User: The target is a putative restriction endonuclease domain-containing protein from Streptomycetaceae.

Target sequence: MTIEEVCVMAMPSAERPHPAEDAVLAGFLDLTVPPGYRAELIEGEIIVTPPPDGDHEDAIGNLQWQIARNSAADLYAPGNKGLITPLGRFIPDATVAPRGALRGRESWSGPEGVVMTIEVTSTRAQEDRSTKRRGYAACGIPFYLLVDRGKGTVTLFSDPQDGDYIEDVRVAFGKPLDLPDPFDFSLDTSVFQ

Starting minibinder: MIRIEELVESLQEALREIFPDLEEITVEFEPLEDGSYRYIIDATRENDRRIRITVDEVKEEEQ

Predicted starting complex, target first:
């Protein structure tokens, strides 16, 4: 018998990480990208995306402004916050939480206190429509707002259960979208036209 | 601003630094619907363990 047979049984599996999965995560965390680029870990793959265009950022800025100004609860919507999800390390275009809730958190942190995540589609719209939706739902984040520029729609997903959202409301750009408690206001989607 | 070819090369170098057991790296590219490209970097480590990085190009608009 060979040495390989003995080495596998030397350690309790609960005390050491699975080599393939931990190595990918460790490599991702050590990776750096140029300023403006974004790196995410999505279902075991490292995804590097370019700086967003102006229309993308205008949409995000407008959403942040409407939410901060109009929500019944005292909320804000910071961009570029890394979240740890069951499906990987995602960076929502905006992370909506009680004002100040993200203060002091590490670059990658859990979803505690997050009320809603927002994605505005760009080069990876299918990830936004499926994988990221499922990852945010698996975190138990109450809402996910998708601004789908390719389809010209805004969708609010809600009621996370069993790794996905089971409710959604979709409107075409230009139609108001009612955001429920804790927002309690009608989102103006004409700004995305 | 870094050129996409330089970015892809720097990511390959980073993989070699991070994973000393790295045996091969391949780079492929494919077109996206908007006419830009996605670069696919596949690295193979000892015992056929694999790591993939995909990098999307900054799209250019001509108007």
């Amino acid at each position: 018998m060979t040495i390989e047979e003995v080495c596998v049984m030397a350690m309790p599996s609960a005390e050491r990480p699975h080599p393939a999965e931990d190595a990918v995560l460790a490599g991702f965390l050590d990776l750096t990208v140029p300023p403006g680029y974004r790196a995410e870990l999505i279902e075991g793959e490292i995804i590097v995306t370019p700086p967003p265009d102006g229309d993308h950022e205008d949409a995000i800025g407008n959403l942040q402004w409407q939410i901060a100004r109009n929500s019944a609860a005292d909320l804000y919507a910071p961009g570029n916050k890394g979240l740890i999800t069951p499906l990987g390390r995602f960076i929502p275009d905006a992370t909506v939480a009680p004002r100040g809730a993200l203060r002091g958190r590490e670059s990658w942190s859990g979803p505690e206190g997050v009320v809603m995540t927002i994605e505005v589609t760009s080069t990876r719209a299918q990830e936004d429509r499926s994988t990221k939706r499922r990852g945010y739902a698996a975190c138990g984040i109450p809402f996910y707002l998708l601004v789908d520029r390719g389809k010209g729609t805004v969708t609010l997903f809600s009621d996370p259960q069993d790794g996905d959202y089971i409710e959604d409301v979709r409107v075409a750009f230009g139609k108001p979208l009612d955001l429920p408690d804790p927002f309690d206001f009608s989102l103006d989607t004409s700004v995305f036209q | 601003m870094i050129r996409i070819e330089e970015l892809v090369e720097s990511l390959q170098e980073a993989l070699r630094e991070i994973f000393p057991d790295l045996e091969e790296i391949t780079v492929e590219f494919e077109p996206l619907e908007d006419g830009s490209y996605r670069y696919i970097i596949d690295a193979t480590r000892e015992n056929d363990r694999r790591i993939r990085i995909t990098v999307d190009e900054v799209k250019e608009e001509e108007q």

Every structure and binding outcome discussed here is a computational prediction, not a measurement.

What does the binder mutation R38Q do?

Expert: It is predicted to diminish binding. R38, on the binder's second strand, lies against target R124 despite their shared positive charge. Glutamine hardly reaches that arginine, the binder shifts, and binder T54 trades its hydrogen bond to it for simple contact. The start remains the running best.

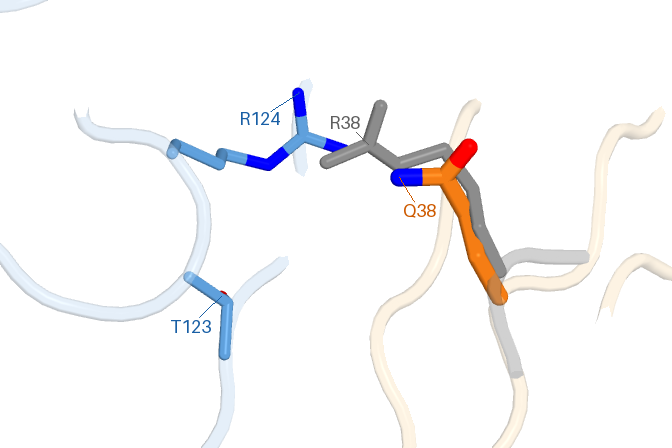
R38Q near target T123 and R124, with the old side chain gray, the new one orange and target residues blue. Each close-up shows one of several predicted models, with close polar atoms joined by dashes; some don't hold up in repeat predictions, and the text doesn't count them.

User: What about R38K?

Expert: Computed binding goes down. Lysine keeps the charge but makes no lasting target contact, and binder T54 again loses its hydrogen bond to target R124. This suggests that arginine's flat guanidinium group offers something beyond charge.

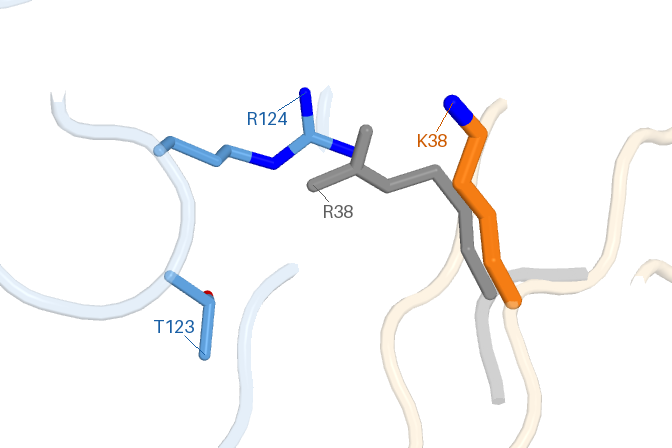
R38K beside target T123 and R124.

User: And I18R with I51F?

Expert: The predicted effect is strongly negative. I18, on the binder's helix, rests against target D30, while I51, on its third strand, grazes target V24 and I46. The variant cannot be placed reliably on the target, so its contacts are unknown, and neither mutation can be singled out.

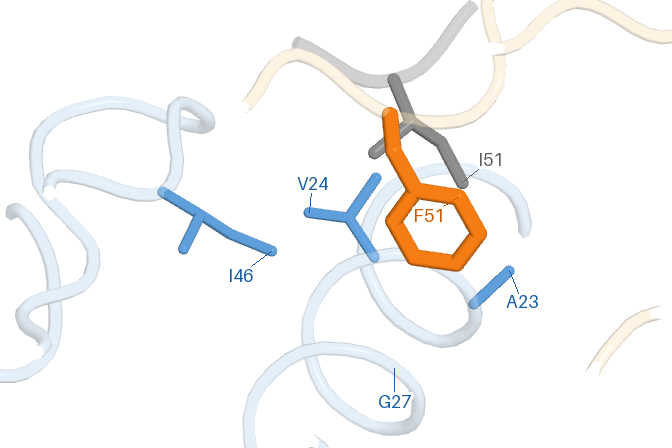
I51F among target A23, V24, G27 and I46.

User: How do R49K and D56S fare?

Expert: They are expected to hurt. Both sit on the third strand. Serine keeps D56's backbone bond to target V48 but loses the hydrogen bond to target T123 and salt bridge to target R124. The binder shifts, and its V55 leaves target V48. R49K gives up only a faint touch on target P19, so D56S is the likelier cause, though it is not isolated.

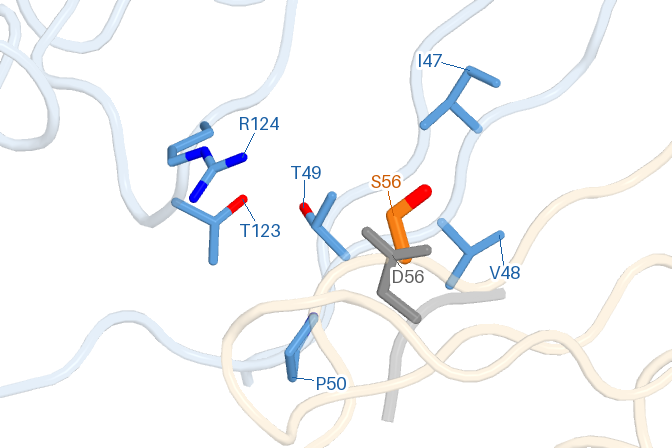
D56S with target V48, T49, T123 and R124.

User: What happens with R38L and R52N?

Expert: Computed binding drops sharply. Leucine only skims target R124, and binder T54's hydrogen bond to that residue disappears. On the third strand, N52 keeps R52's contact with target E45 and backbone bond to target I46. The contacts do not explain why this loss is so large.

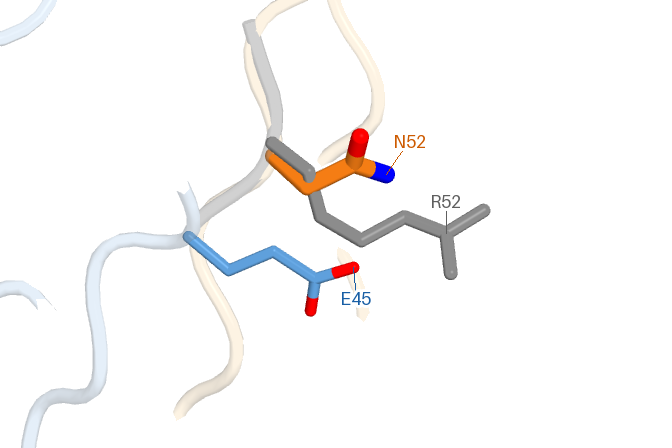
R52N next to target E45.

User: And F19D with D56A?

Expert: They are predicted to destabilize the complex greatly, and no dependable arrangement emerges. Binder F19, in a loop, covers target A23 and G27, a nonpolar patch that probably suits aspartate poorly. Alanine cannot supply D56's salt bridge to target R124. Either mutation could be responsible.

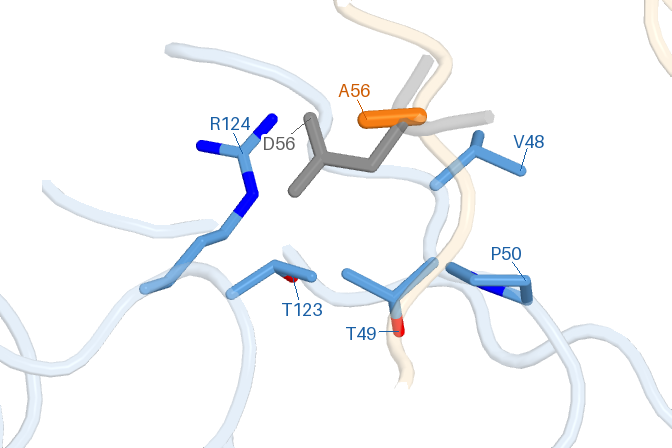
D56A laid onto the earlier design's pose, near target V48, T123 and R124.

User: What about I51W and V55F?

Expert: These are expected to hurt badly. In the running best, these third-strand positions face target V24, I46 and V48. Bulky rings may crowd the pairing of binder and target strands, but the variant's placement is too uncertain to confirm that.

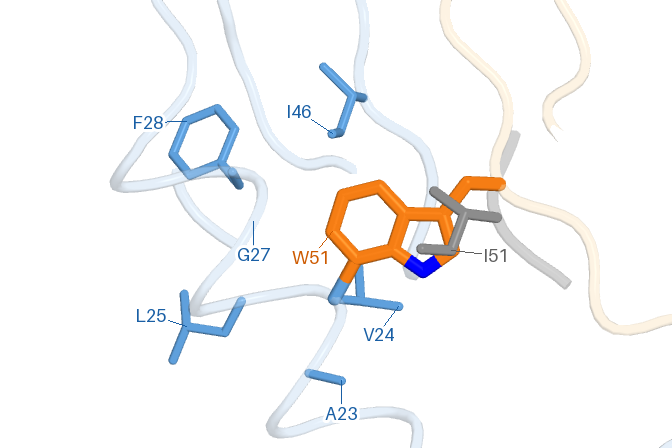
I51W among target V24, G27, F28 and I46.

User: How about R45V with R50K?

Expert: The predicted effect is negative. On the second strand, valine loses R45's glancing contact with target A23; on the third, lysine brushes target V24 just as R50 does. Such small differences leave the result unexplained.

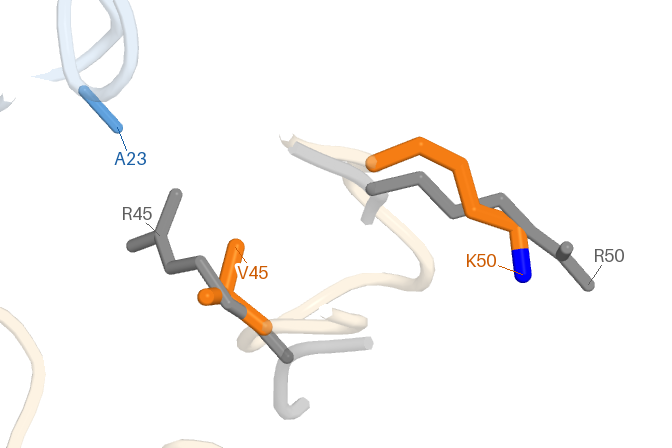
R45V and R50K with target A23.

User: What do I2T and T54S do?

Expert: Computed binding is about the same. Near the binder's N-terminus, threonine loses I2's contact with target P34. On the third strand, S54 keeps the backbone bonds to target I46 and V48 but lacks T54's hydrogen bond to target R124. Losing that bond is apparently not always costly.

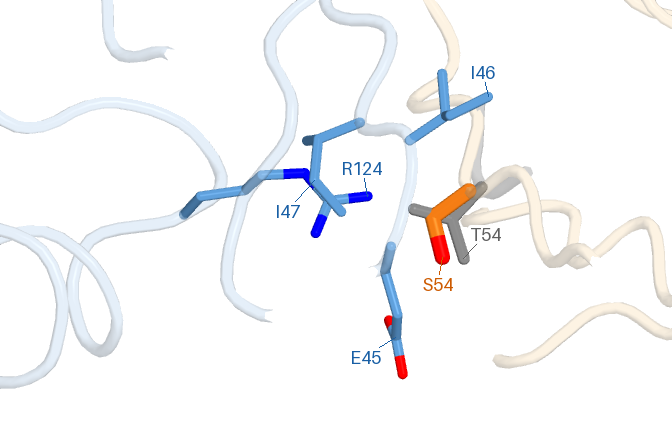
T54S near target E45, I46, I47 and R124.

User: And T54K?

Expert: The predicted effect is neutral. Lysine keeps the backbone bonds, leans on target I47 and forms a salt bridge with target E45, as binder R52 now does too. Meanwhile, target R124 loses its hydrogen bond from binder position 54, its contact with binder R38 and its salt bridge with binder D56. The gains and losses may cancel.

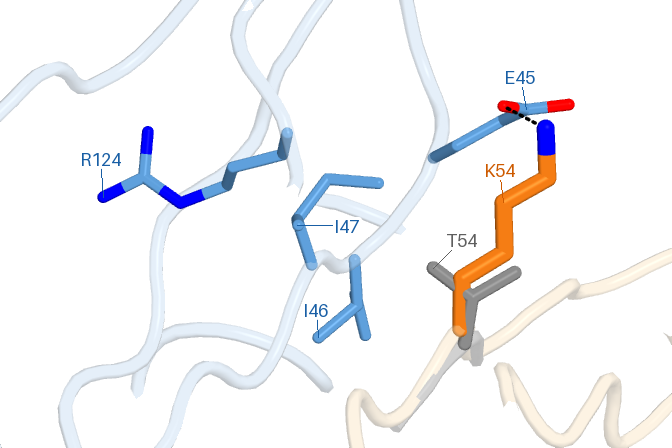
T54K alongside target E45, I47 and R124.

User: What does I18A do?

Expert: It is predicted to diminish binding. Isoleucine reaches from the binder's helix to target D30, whereas alanine merely grazes target G27. New contacts from binder F19 to target V24 and binder V58 to target Y37 apparently do not make up for the lost bulk.

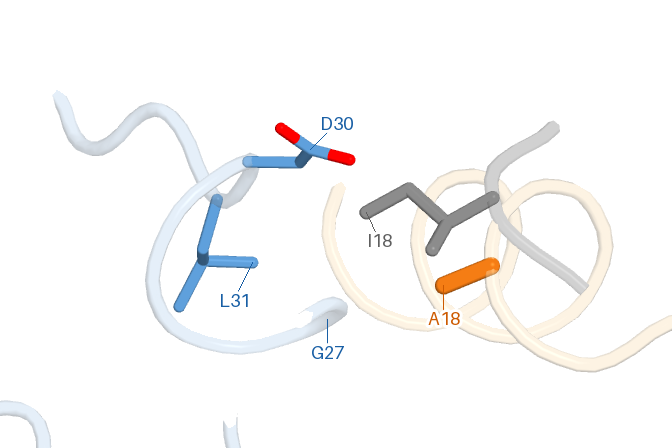
I18A facing target G27, D30 and L31.

User: And I2M?

Expert: Computed binding holds level. Methionine, also hydrophobic, keeps the contact with target P34, and binder M1 now meets target Y37 and P51 without evident benefit. The start is still the running best.

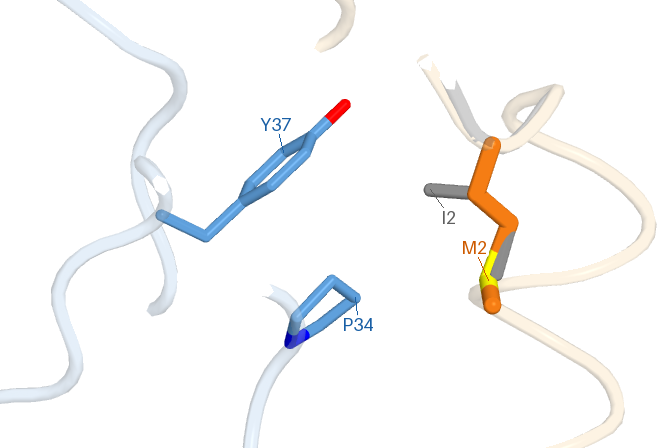
I2M beside target P34 and Y37.

User: What about L22V with T54S?

Expert: The pair is predicted to boost binding, and both mutations enter the running best. Binder loop position 22 has no consistent target contact before or after. S54 keeps the backbone bonds and, this time, the hydrogen bond to target R124, while binder R52 gains a salt bridge with target E45. That bridge may contribute, but neither mutation is tested alone, and T54S with I2T is neutral.

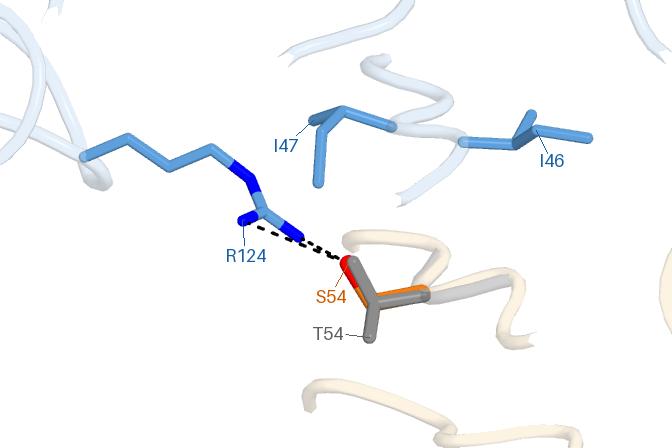
T54S with target I46, I47 and R124.

User: How does A14Q fare?

Expert: It is predicted to stabilize the complex and is carried forward. A14, on the binder's helix, scarcely reaches target L31. Glutamine lies against that leucine and hydrogen-bonds to both the backbone and side chain of target T32, so its length and amide tip seem well matched to this spot. Binder I2 also gains contact with target Y37, and binder I53 with target L31.

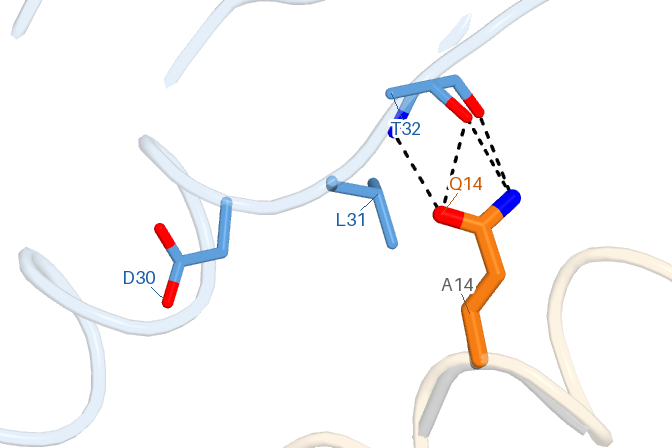
A14Q facing target D30, L31 and T32.

User: What do I51F and S54W do?

Expert: Computed binding goes down, so neither is kept. F51 adds target I46 to I51's contact with target V24. W54 hydrogen-bonds to target E45 and rests on target I47 and R124, but loses serine's hydrogen bond to the latter. Binder R52's salt bridge and binder I2's contact with target Y37 also vanish, perhaps outweighing the added packing.

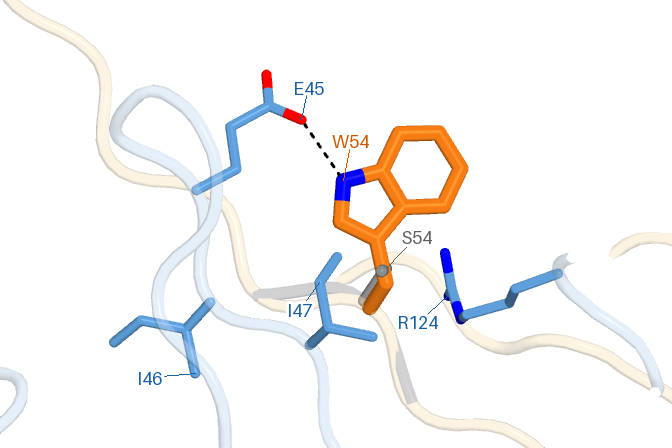
S54W among target E45, I46, I47 and R124.

User: And F29T?

Expert: It is expected to make little difference and is not kept. Neither side chain at this first-strand position engages the target consistently.

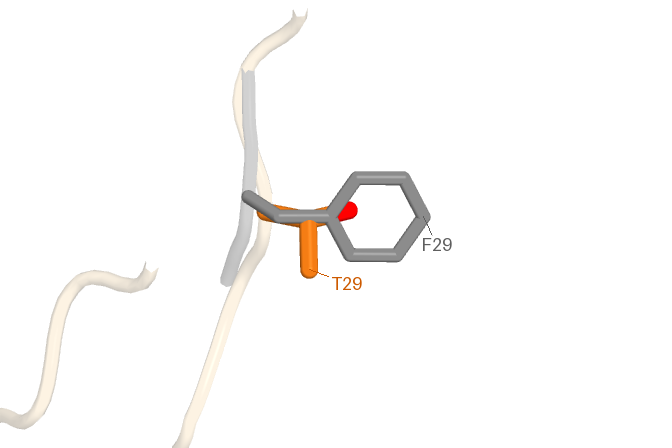
F29T, with no target residue close enough to draw.

User: What about E6Y with I51V?

Expert: Predicted binding is essentially unchanged, and the running best stands. Binder helix position 6 makes no lasting target contact either way. Valine loosens I51's contact with target V24 and brushes target I46, suggesting that snug packing here is dispensable.

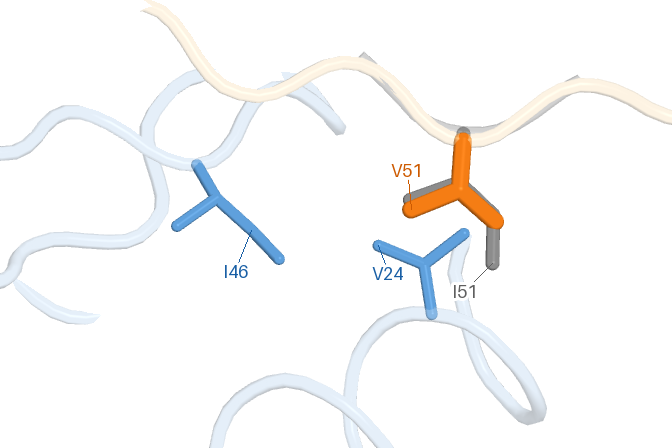
I51V near target V24 and I46.

User: And R38Q with V55L?

Expert: This trial is predicted to destabilize the complex. In the running best, binder R38 lies against target R124 and hydrogen-bonds to the backbone of target T123. Glutamine retains only a faint touch on R124, and binder S54 loses its bond to it. L55 keeps target V48 and adds target Y37, which binder I2 leaves. The outcome matches R38Q alone, so V55L's own effect is unclear.

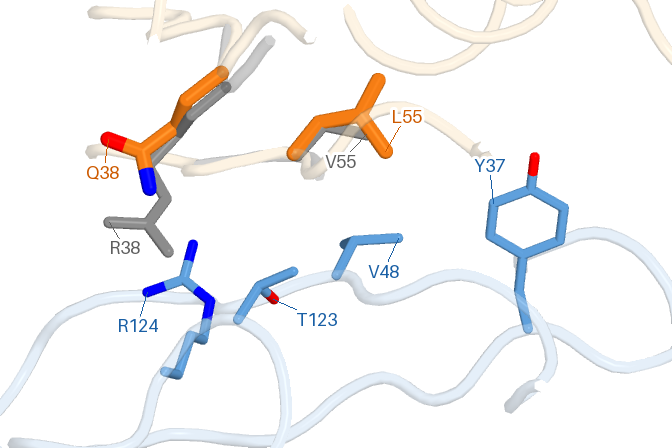
V55L and R38Q with target Y37, V48, T123 and R124.

User: Which design is best overall?

Expert: The one carrying L22V, T54S and A14Q. Its predicted binding is far better than the start's, and its interface is modelled with confidence.

Final sequence: MIRIEELVESLQEQLREIFPDVEEITVEFEPLEDGSYRYIIDATRENDRRIRISVDEVKEEEQ

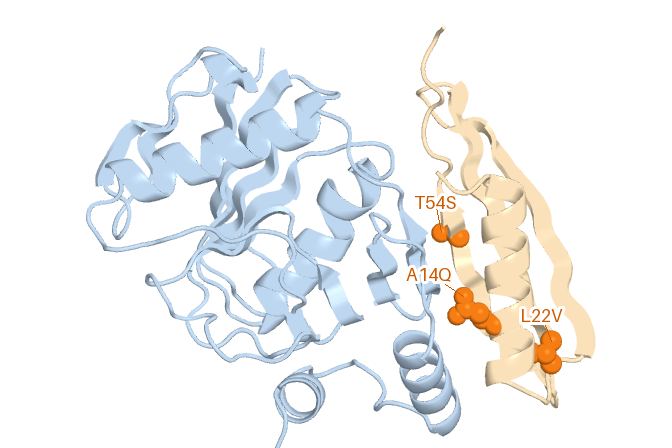
The whole final complex, with the target pale blue, the binder pale orange and the side chains changed by A14Q, L22V and T54S as orange spheres.

User: What does this target want from a binder?

Expert: The predictions favor a binder strand whose positions 52, 54 and 56 pair through the backbone with target I46 and V48. Along it, they favor R52 opposite target E45, hydrophobic I53 and V55, and acidic D56 toward target T123 and R124. Serine suits binder position 54 in combination with V22, and lysine is tolerated there. Binder position 38 favors arginine, despite the like charge of target R124.

Beside the strand, the favored design uses hydrophobic side chains: I2 and L7 against target P34 and Y37, L11 and I18 around target L31 and D30, and F19 over target A23 and G27. Glutamine at binder position 14, bonding to target T32, gives the clearest single predicted gain.

The predictions argue against replacing binder R38 or shrinking I18 to alanine. With less certainty, since these mutations come in pairs, they also disfavor removing D56's carboxylate, charging positions 18 or 19, replacing R45 and R50 together, and placing large aromatic rings at binder positions 51, 54 or 55.